Shaping a minibinder against an FAD-dependent oxidoreductase

The target is an FAD-dependent oxidoreductase from an Actinomycetes bacterium, possibly just one domain of it: MFIAGGIGITVFRCMLRYIADEQLQYRVTLVYSNRDRESAAFLDELIELEQVNANLQLVLTMTNDPAWDGESRRIDAELLRDHLGDELQSFTHLIAGPPAMVDGVVGTLHAVGVPEEQLRPSRFSGY

Our starting binder has 80 residues: QSSSEELQKLVEKYWKLMQEALKSGDIERLEKPGLEMFKELIKVVEENEEKPAAVQMESEGSLVRLMLSPGNIVLVFVDN

Co-folded model of the target and the binder:
Amino acid sequence: MFIAGGIGITVFRCMLRYIADEQLQYRVTLVYSNRDRESAAFLDELIELEQVNANLQLVLTMTNDPAWDGESRRIDAELLRDHLGDELQSFTHLIAGPPAMVDGVVGTLHAVGVPEEQLRPSRFSGY
Amino acid sequence: QSSSEELQKLVEKYWKLMQEALKSGDIERLEKPGLEMFKELIKVVEENEEKPAAVQMESEGSLVRLMLSPGNIVLVFVDN
Repeated sequence: MFIAGGIGITVFRCMLRYIADEQLQYRVTLVYSNRDRESAAFLDELIELEQVNANLQLVLTMTNDPAWDGESRRIDAELLRDHLGDELQSFTHLIAGPPAMVDGVVGTLHAVGVPEEQLRPSRFSGY
Repeated sequence: QSSSEELQKLVEKYWKLMQEALKSGDIERLEKPGLEMFKELIKVVEENEEKPAAVQMESEGSLVRLMLSPGNIVLVFVDN
């Protein structure tokens, strides 16, 4: 069902379950971007988790769904700032991936106010 | 920042493990290395009382972002 989109959300679902099973005291924000509601794996399960977990905040964005009246932007630093406030600038950003993607993300984060000392690029050439 | 370097090495280690698991075509094989990465990242953040950390990975047009701080977790997933 989700081979193209499955790596991150499958892992995140397991992480959320682990947090609940171990009763860890975290505020958790899941930002979940999909083209449309029909392509969003596990959406109903995640919505139900938010309803029963006061520490879970779900930020859903559907980038190409005319019937969706919530968030519709692509995820970038501005979307994260709007939902997370100043916490974005307090993170150390570990950025891993192809060199062109890493360079682009570093430049974007720097332009929106993340200090350079909080950017930790790791370039995985040869994948 | 010693903890940031440790976090980066952990991400690189588990990224390789997850890419090997992904080659099998069985996405459920990603769950164990992903959970192990999460446990180790949390441990580093909590033990060192360091600045919050964000981890971002991209594979096959999908973006995975994990932001960690003492008491706060932000998970970001982008499906292309």

The site includes two target strands, Arg27 to Ser33 and Thr92 to Ala96, and a helical stretch from Ile7 to Ile19. The binder meets it with three strands and two helices. All structures and binding effects here are inferred by computation rather than observed. Each design modifies the best so far, which we call the incumbent. Changed residues always belong to the binder, and the partners they touch belong to the target.

We begin with I27L, V55A, L75T and V76L. Ile27 touches Gly6, Val55 touches Leu94, Leu75 lies among Phe12, Leu16, Val28 and Leu30, and Val76 meets Val31 and Ile75. With these changes, the binder's predicted hold loosens. No reliable pose emerges. Putting polar threonine in a greasy pocket is a plausible cause, though it is not tested alone.

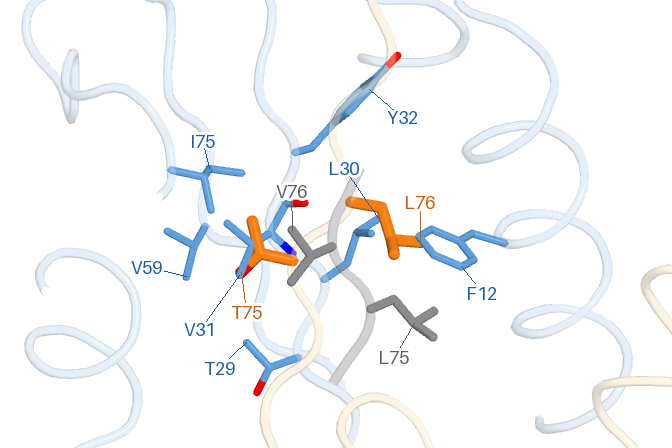
L75T and V76L, overlaid on the earlier pose near target Phe12, Leu30 and Val31, with old side chains gray, new ones orange and target residues blue. In every panel, a dashed line is a polar contact in that particular model; the text follows the consensus of the predictions, so the two can differ.

Next come L7I, P52E, S69H and F77W. Leu7 touches Leu94, Pro52 pairs its backbone with Thr92, Ser69 grazes Tyr26 and Phe91, and Phe77 nestles against Gly8, Ile9, Phe12 and Tyr32. The computed affinity trails the incumbent's. Again the binder cannot be placed with confidence. Tryptophan may be too bulky there, but the other changes could be responsible.

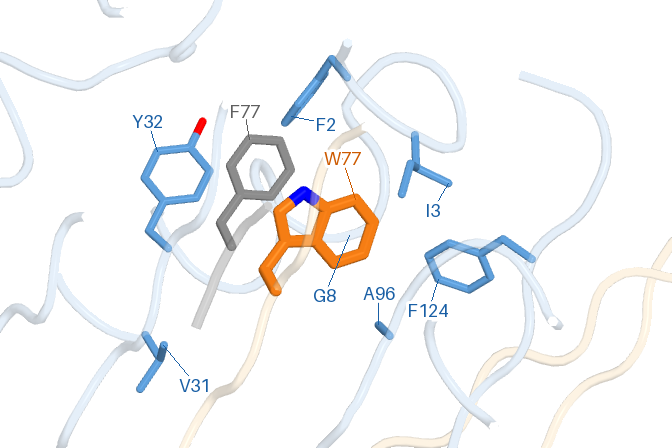
F77W near target Gly8, Val31 and Tyr32.

Now take S4I alone, in the first helix, where serine rests against Arg120. The predicted verdict is improvement, and this design becomes the incumbent. Ile4 touches both Thr92 and Arg120, while farther along the helix the binder's Trp15, Lys16 and Leu22 gain contacts. A larger nonpolar side chain probably covers the carbon-rich parts of its neighbors better.

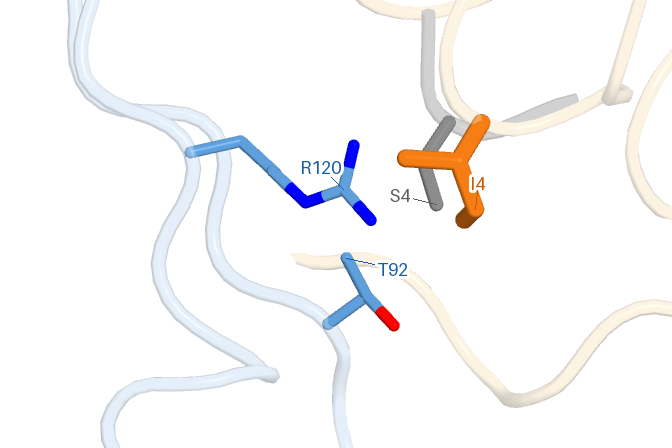
S4I beside target Thr92 and Arg120.

The following design combines I4V, at that same spot, with I27L, where isoleucine meets Ile3, Gly6 and Thr10. The modelled effect on binding is about nil, so the incumbent stays. Val4 keeps both partners, and Leu27 loses only Thr10. Both positions seem to tolerate a similar hydrophobic residue.

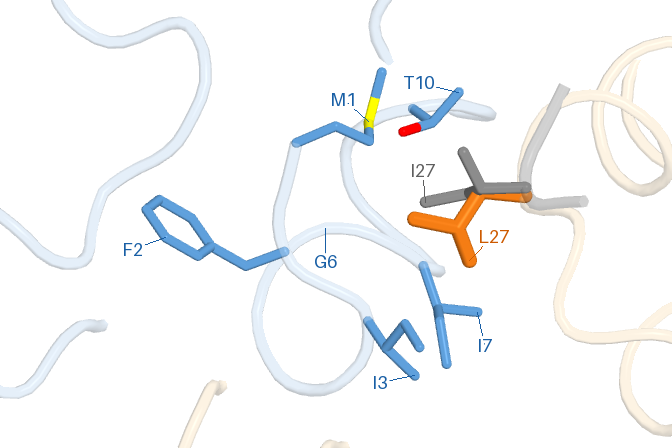
I27L near target Ile3, Gly6 and Thr10.

Consider F38Y, I42V and V76I. In the second helix, Phe38 lies against Met15, Tyr18 and Ile19, and Ile42 against Tyr26. On the last strand, Val76 touches Val31 and Ile75. With all three changes, the predicted hold tightens greatly, and we carry them forward. Ile76 reaches Leu80 as well, perhaps filling spare room. Yet Tyr38 loses Ile19 and Val42 has no lasting partner, so the contacts do not readily explain so large a gain.

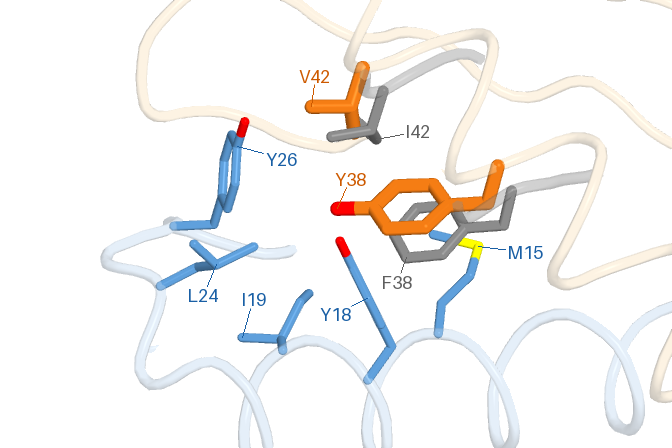
F38Y and I42V near target Met15, Tyr18, Ile19 and Tyr26.

Then we have I27V, L30F, Y38F and Q56H. Ile27 and Leu30 both touch Ile7, Tyr38 sits on Met15 and Tyr18, and Gln56 pairs its backbone with Leu94 and Ala96. The predicted affinity exceeds the incumbent's, and this design takes over. Val27 and Phe30 stay on Ile7, and the restored Phe38 regains Ile19. His56 keeps the backbone pairing, hydrogen-bonds to His93 and packs against Ile95. A ring that both packs and bonds may suit this partly polar patch, though the credit belongs to the group.

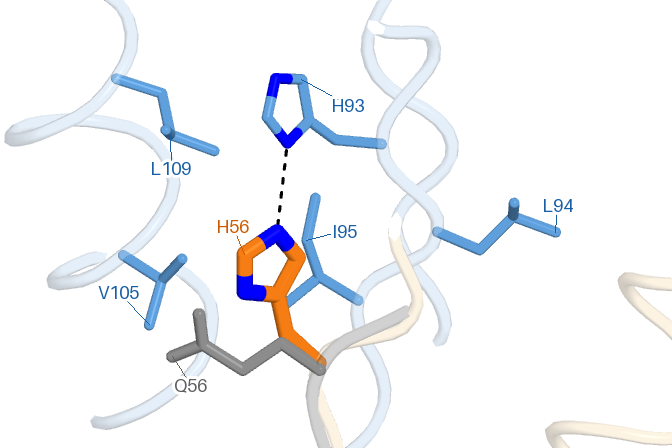
Q56H among target His93, Ile95, Val105 and Leu109.

A54G removes a single methyl group from the first strand. Ala54 touches Phe91 and makes backbone hydrogen bonds with Thr92 and Leu94. The computed verdict is severe impairment. Gly54 keeps no stable contact, and the binder shifts position. Glycine's flexibility makes it a poor strand former, so the likely cost is the backbone pairing along with the methyl's packing.

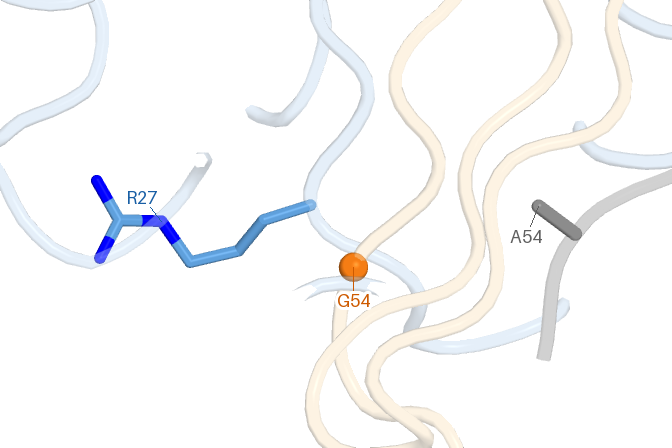
A54G near target Arg27, with the old binder overlaid on the new pose.

Turn to K16F, E31W, F38M and F77T. Lys16 lies on Phe124 and Tyr127, Glu31 on Val11 and Cys14, Phe38 on Met15, Tyr18 and Ile19, and Phe77 on Gly8, Ile9, Phe12 and Leu30. The predicted effect is strongly unfavorable, with no trustworthy pose. Removing two well-packed rings while adding two elsewhere probably spoils the fit.

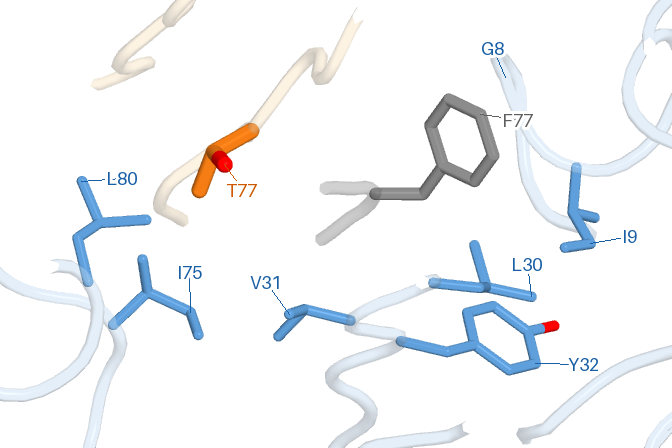
F77T, overlaid on the earlier pose near target Gly8, Ile9 and Leu30.

Another design brings E12W, L35V, V42E and E58D. Glu12 hydrogen-bonds to Ser122, Leu35 touches Cys14 and Met15, and Val42 only brushes Tyr18 and Leu24. Glu58 pairs with Ala96 and leans on Met101 and Val105. With these changes, the modelled hold loosens sharply, and the placement is uncertain. A lost hydrogen bond, shorter side chains and a charge beside nonpolar surface could each contribute.

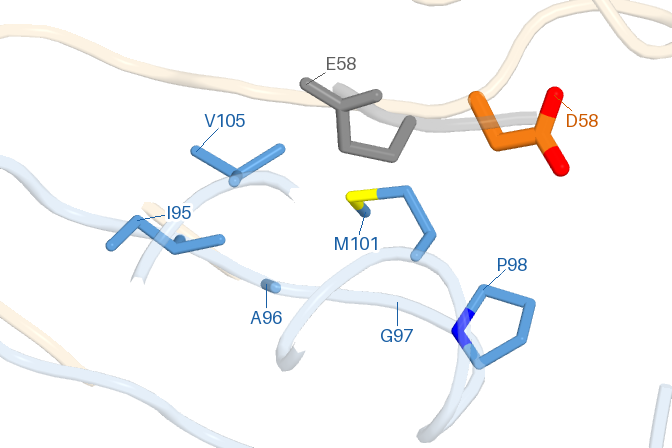
E58D near target Ala96, Met101 and Val105.

Now come Q8E, L22A and V74I. Gln8 touches Leu94 and hydrogen-bonds to Ser122, Leu22 covers Ile7, and Val74 skims Thr29. The expected affinity falls below the incumbent's. Glu8 trades its hydrogen bond for a salt bridge to Arg120, and Ile74 packs on Thr29 and Leu84, but Ala22 hardly reaches Ile7. The new contacts may not repay the lost hydrophobic cover, since a salt bridge must compete with water.

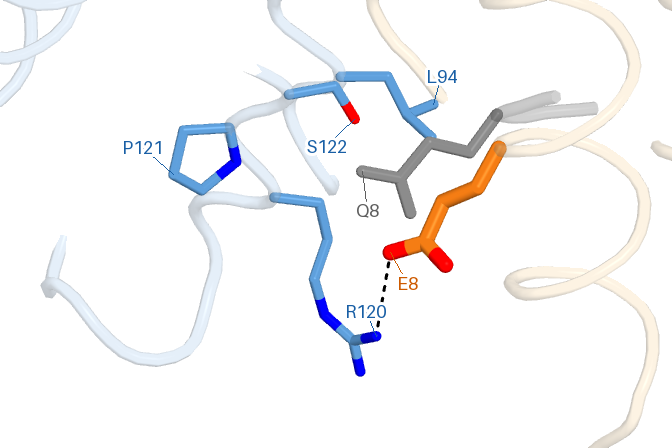
Q8E near target Leu94, Arg120 and Ser122.

We move to I4L, K16R and M67F. Ile4 meets Thr92 and Arg120, Lys16 meets Phe124 and Tyr127, and Met67, on the middle strand, meets Leu84 and Phe91. The predicted verdict is essentially no change, and the incumbent remains. Leu4 keeps its partners, Arg16 loses Tyr127, and Phe67 adds Leu80 and Leu88. Gains and losses may cancel.

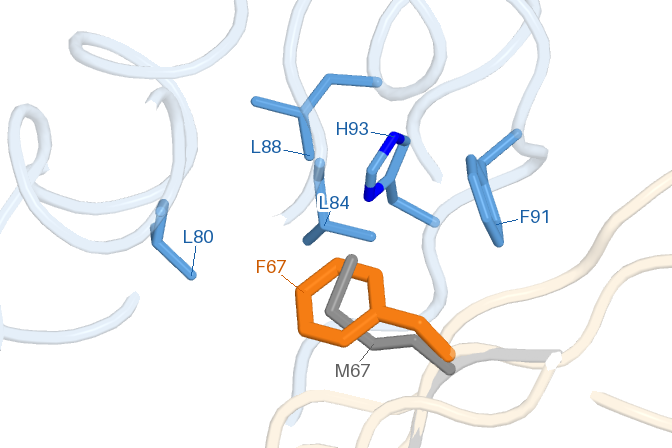
M67F among target Leu80, Leu84, Leu88 and Phe91.

Take K16N, V27P, L35M and A54S. Lys16 again starts on Phe124 and Tyr127, Val27 on Ile7, Leu35 on Cys14 and Met15, and Ala54 on Phe91. The computed effect is markedly unfavorable. Ser54 keeps the strand pairing, Pro27 still touches Ile7, and Met35 adds Tyr18, while Asn16 largely loses the aromatic pair. That loss, proline straining its helix, or a hydroxyl beside Phe91 might be to blame, but the contacts do not settle it.

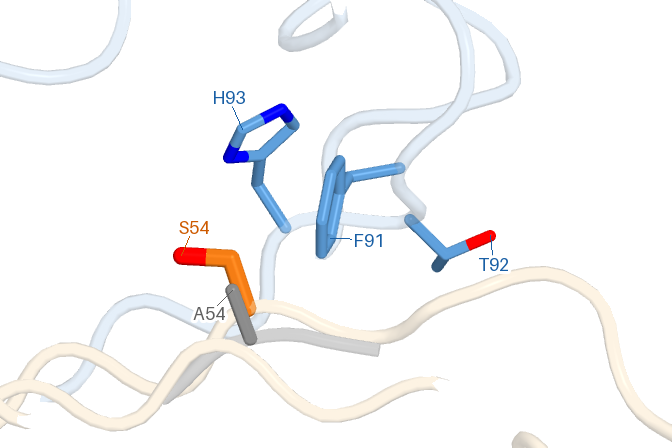
A54S beside target Phe91, Thr92 and His93.

F77Y adds a hydroxyl to the ring that rests on Gly8, Ile9, Phe12 and Leu30. The predicted hold stays about the same, and we keep phenylalanine. Tyr77 preserves the backbone bonds to Val31 and Ser33, loses Leu30 and picks up Gly5, Gly6 and Tyr32. Its hydroxyl finds no evident bonding partner, so the ring probably does the work.

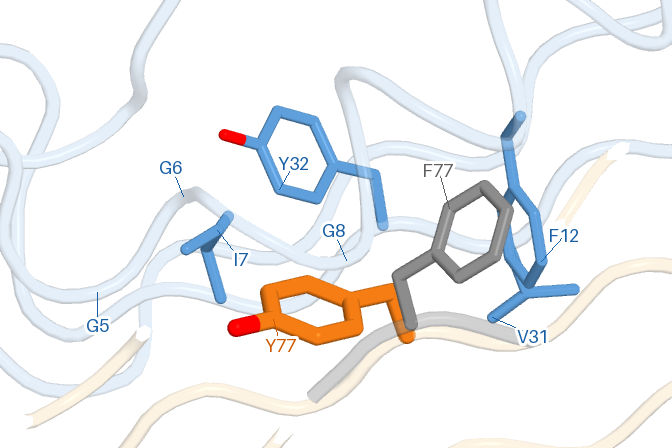
F77Y near target Gly5, Gly6, Gly8, Phe12 and Tyr32.

Next are S59F and V64L. Ser59 scarcely touches Met101, and Val64, on the middle strand, just grazes Ile7 and Gly8. The modelled affinity surpasses the incumbent's, so both changes carry forward. Leu64 packs against Gly8 and Phe12, and the binder's Phe30 gains Gly8 and Val11. Phe59 has no consistent target partner. Leucine's longer reach is the likelier explanation, although an indirect role for Phe59 remains possible.

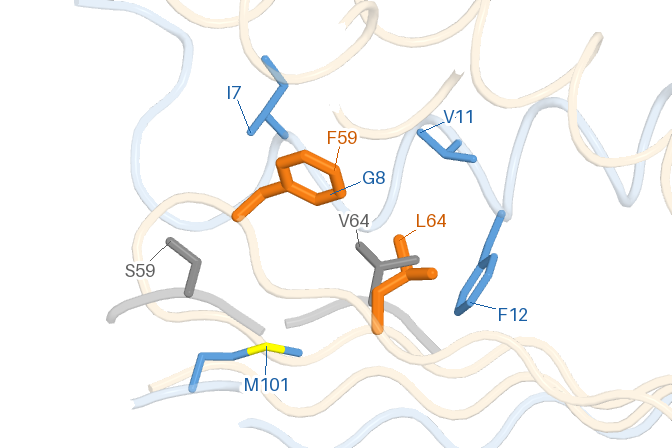
V64L and S59F, with target Ile7, Gly8, Phe12 and Met101.

Consider V27L, V55M, H56R and F77W. Val27 touches Ile7 and Thr10, and Val55 brushes Leu94. His56 bonds to His93 amid Ile95, Val105 and Leu109, and Phe77 sits on Gly8, Ile9, Phe12 and Tyr32. The predicted verdict is heavy impairment. Leu27 swaps Thr10 for Phe2, Met55 packs on Leu94, and Arg56 keeps most contacts but brings a charge among nonpolar residues. Trp77 loses Ile9, Tyr32 and the backbone bond to Ser33. Both designs with tryptophan here fare worse, which suggests crowding, though neither isolates it.

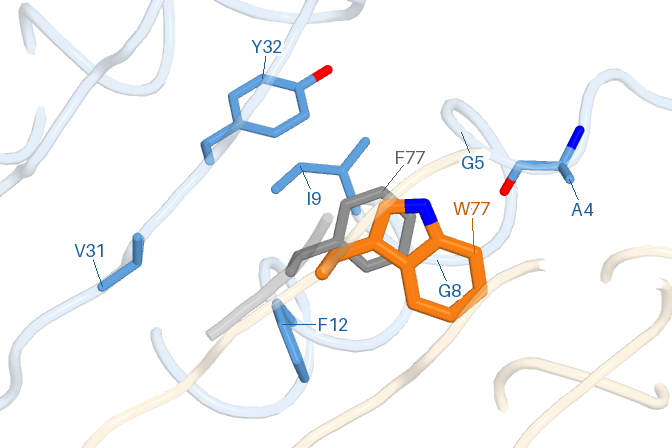
F77W near target Gly8, Ile9, Phe12 and Tyr32.

Then come P52V and L64N. Pro52 touches Phe91 and pairs with Thr92, while Leu64 covers Gly8 and Phe12. The expected effect on binding is unfavorable. Val52 loses the backbone bond and makes only glancing contact. Asn64 keeps leucine's partners but offers them a polar amide. Either a frayed strand entrance or that chemical mismatch could account for the decline.

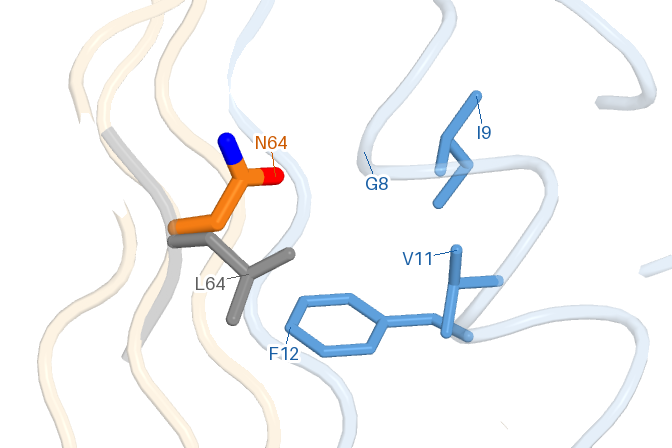
L64N near target Gly8 and Phe12.

We also try F77Y on the current incumbent, where the ring meets Gly8, Ile9, Phe12 and Tyr32. The predicted hold is about unchanged, so the incumbent stands. Tyr77 keeps the same partners and backbone bonds, again suggesting that the hydroxyl is tolerated but adds little.

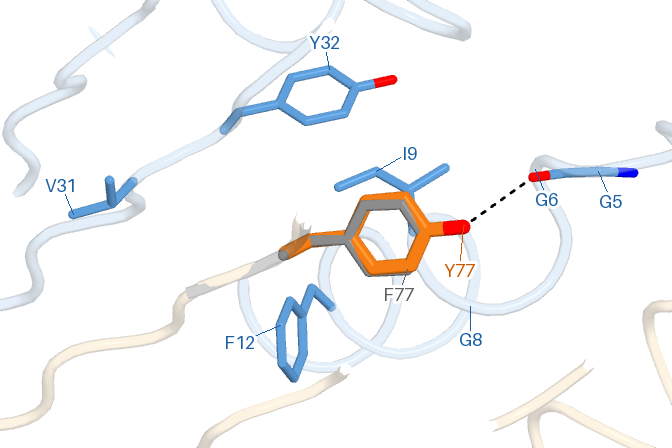
F77Y among target Gly8, Ile9, Phe12 and Tyr32.

The best design overall carries S4I, I27V, L30F, I42V, Q56H, S59F, V64L and V76I. It has a confidently modelled interface and is predicted to bind far better than the starting design.

Its sequence is: QSSIEELQKLVEKYWKLMQEALKSGDVERFEKPGLEMFKELVKVVEENEEKPAAVHMEFEGSLLRLMLSPGNIVLIFVDN

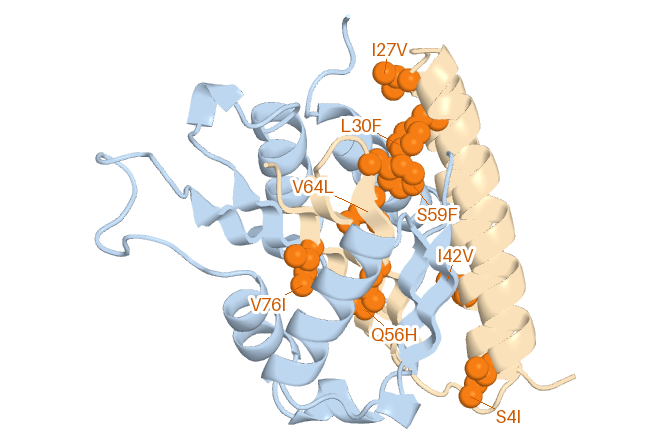
The final complex, with the target pale blue, the binder pale orange and side chains that differ from the start as orange spheres.

So what does this target want? The predictions favor backbone pairing along both target strands. Binder Pro52, Ala54 and His56 run along Thr92 to Ala96, while binder Ile73, Leu75, Phe77 and Asp79 run along Arg27 to Ser33. Position 77 accepts phenylalanine or tyrosine, and position 4 prefers an aliphatic side chain to serine.

Evidence from grouped changes is less certain. It favors hydrophobic cover for the target's helical stretch, from binder Leu22, Phe30, Leu35, an aromatic ring at 38, Leu64 and Leu75. It also supports histidine at 56, isoleucine at 76, a long side chain at 16, and keeping binder Gln8 and Glu12 bonded to target Ser122.

The clearest thing to avoid is glycine at 54. The predictions also caution against polar residues at 64 or 75, tryptophan or threonine at 77, and giving up hydrophobic cover while adding a salt bridge.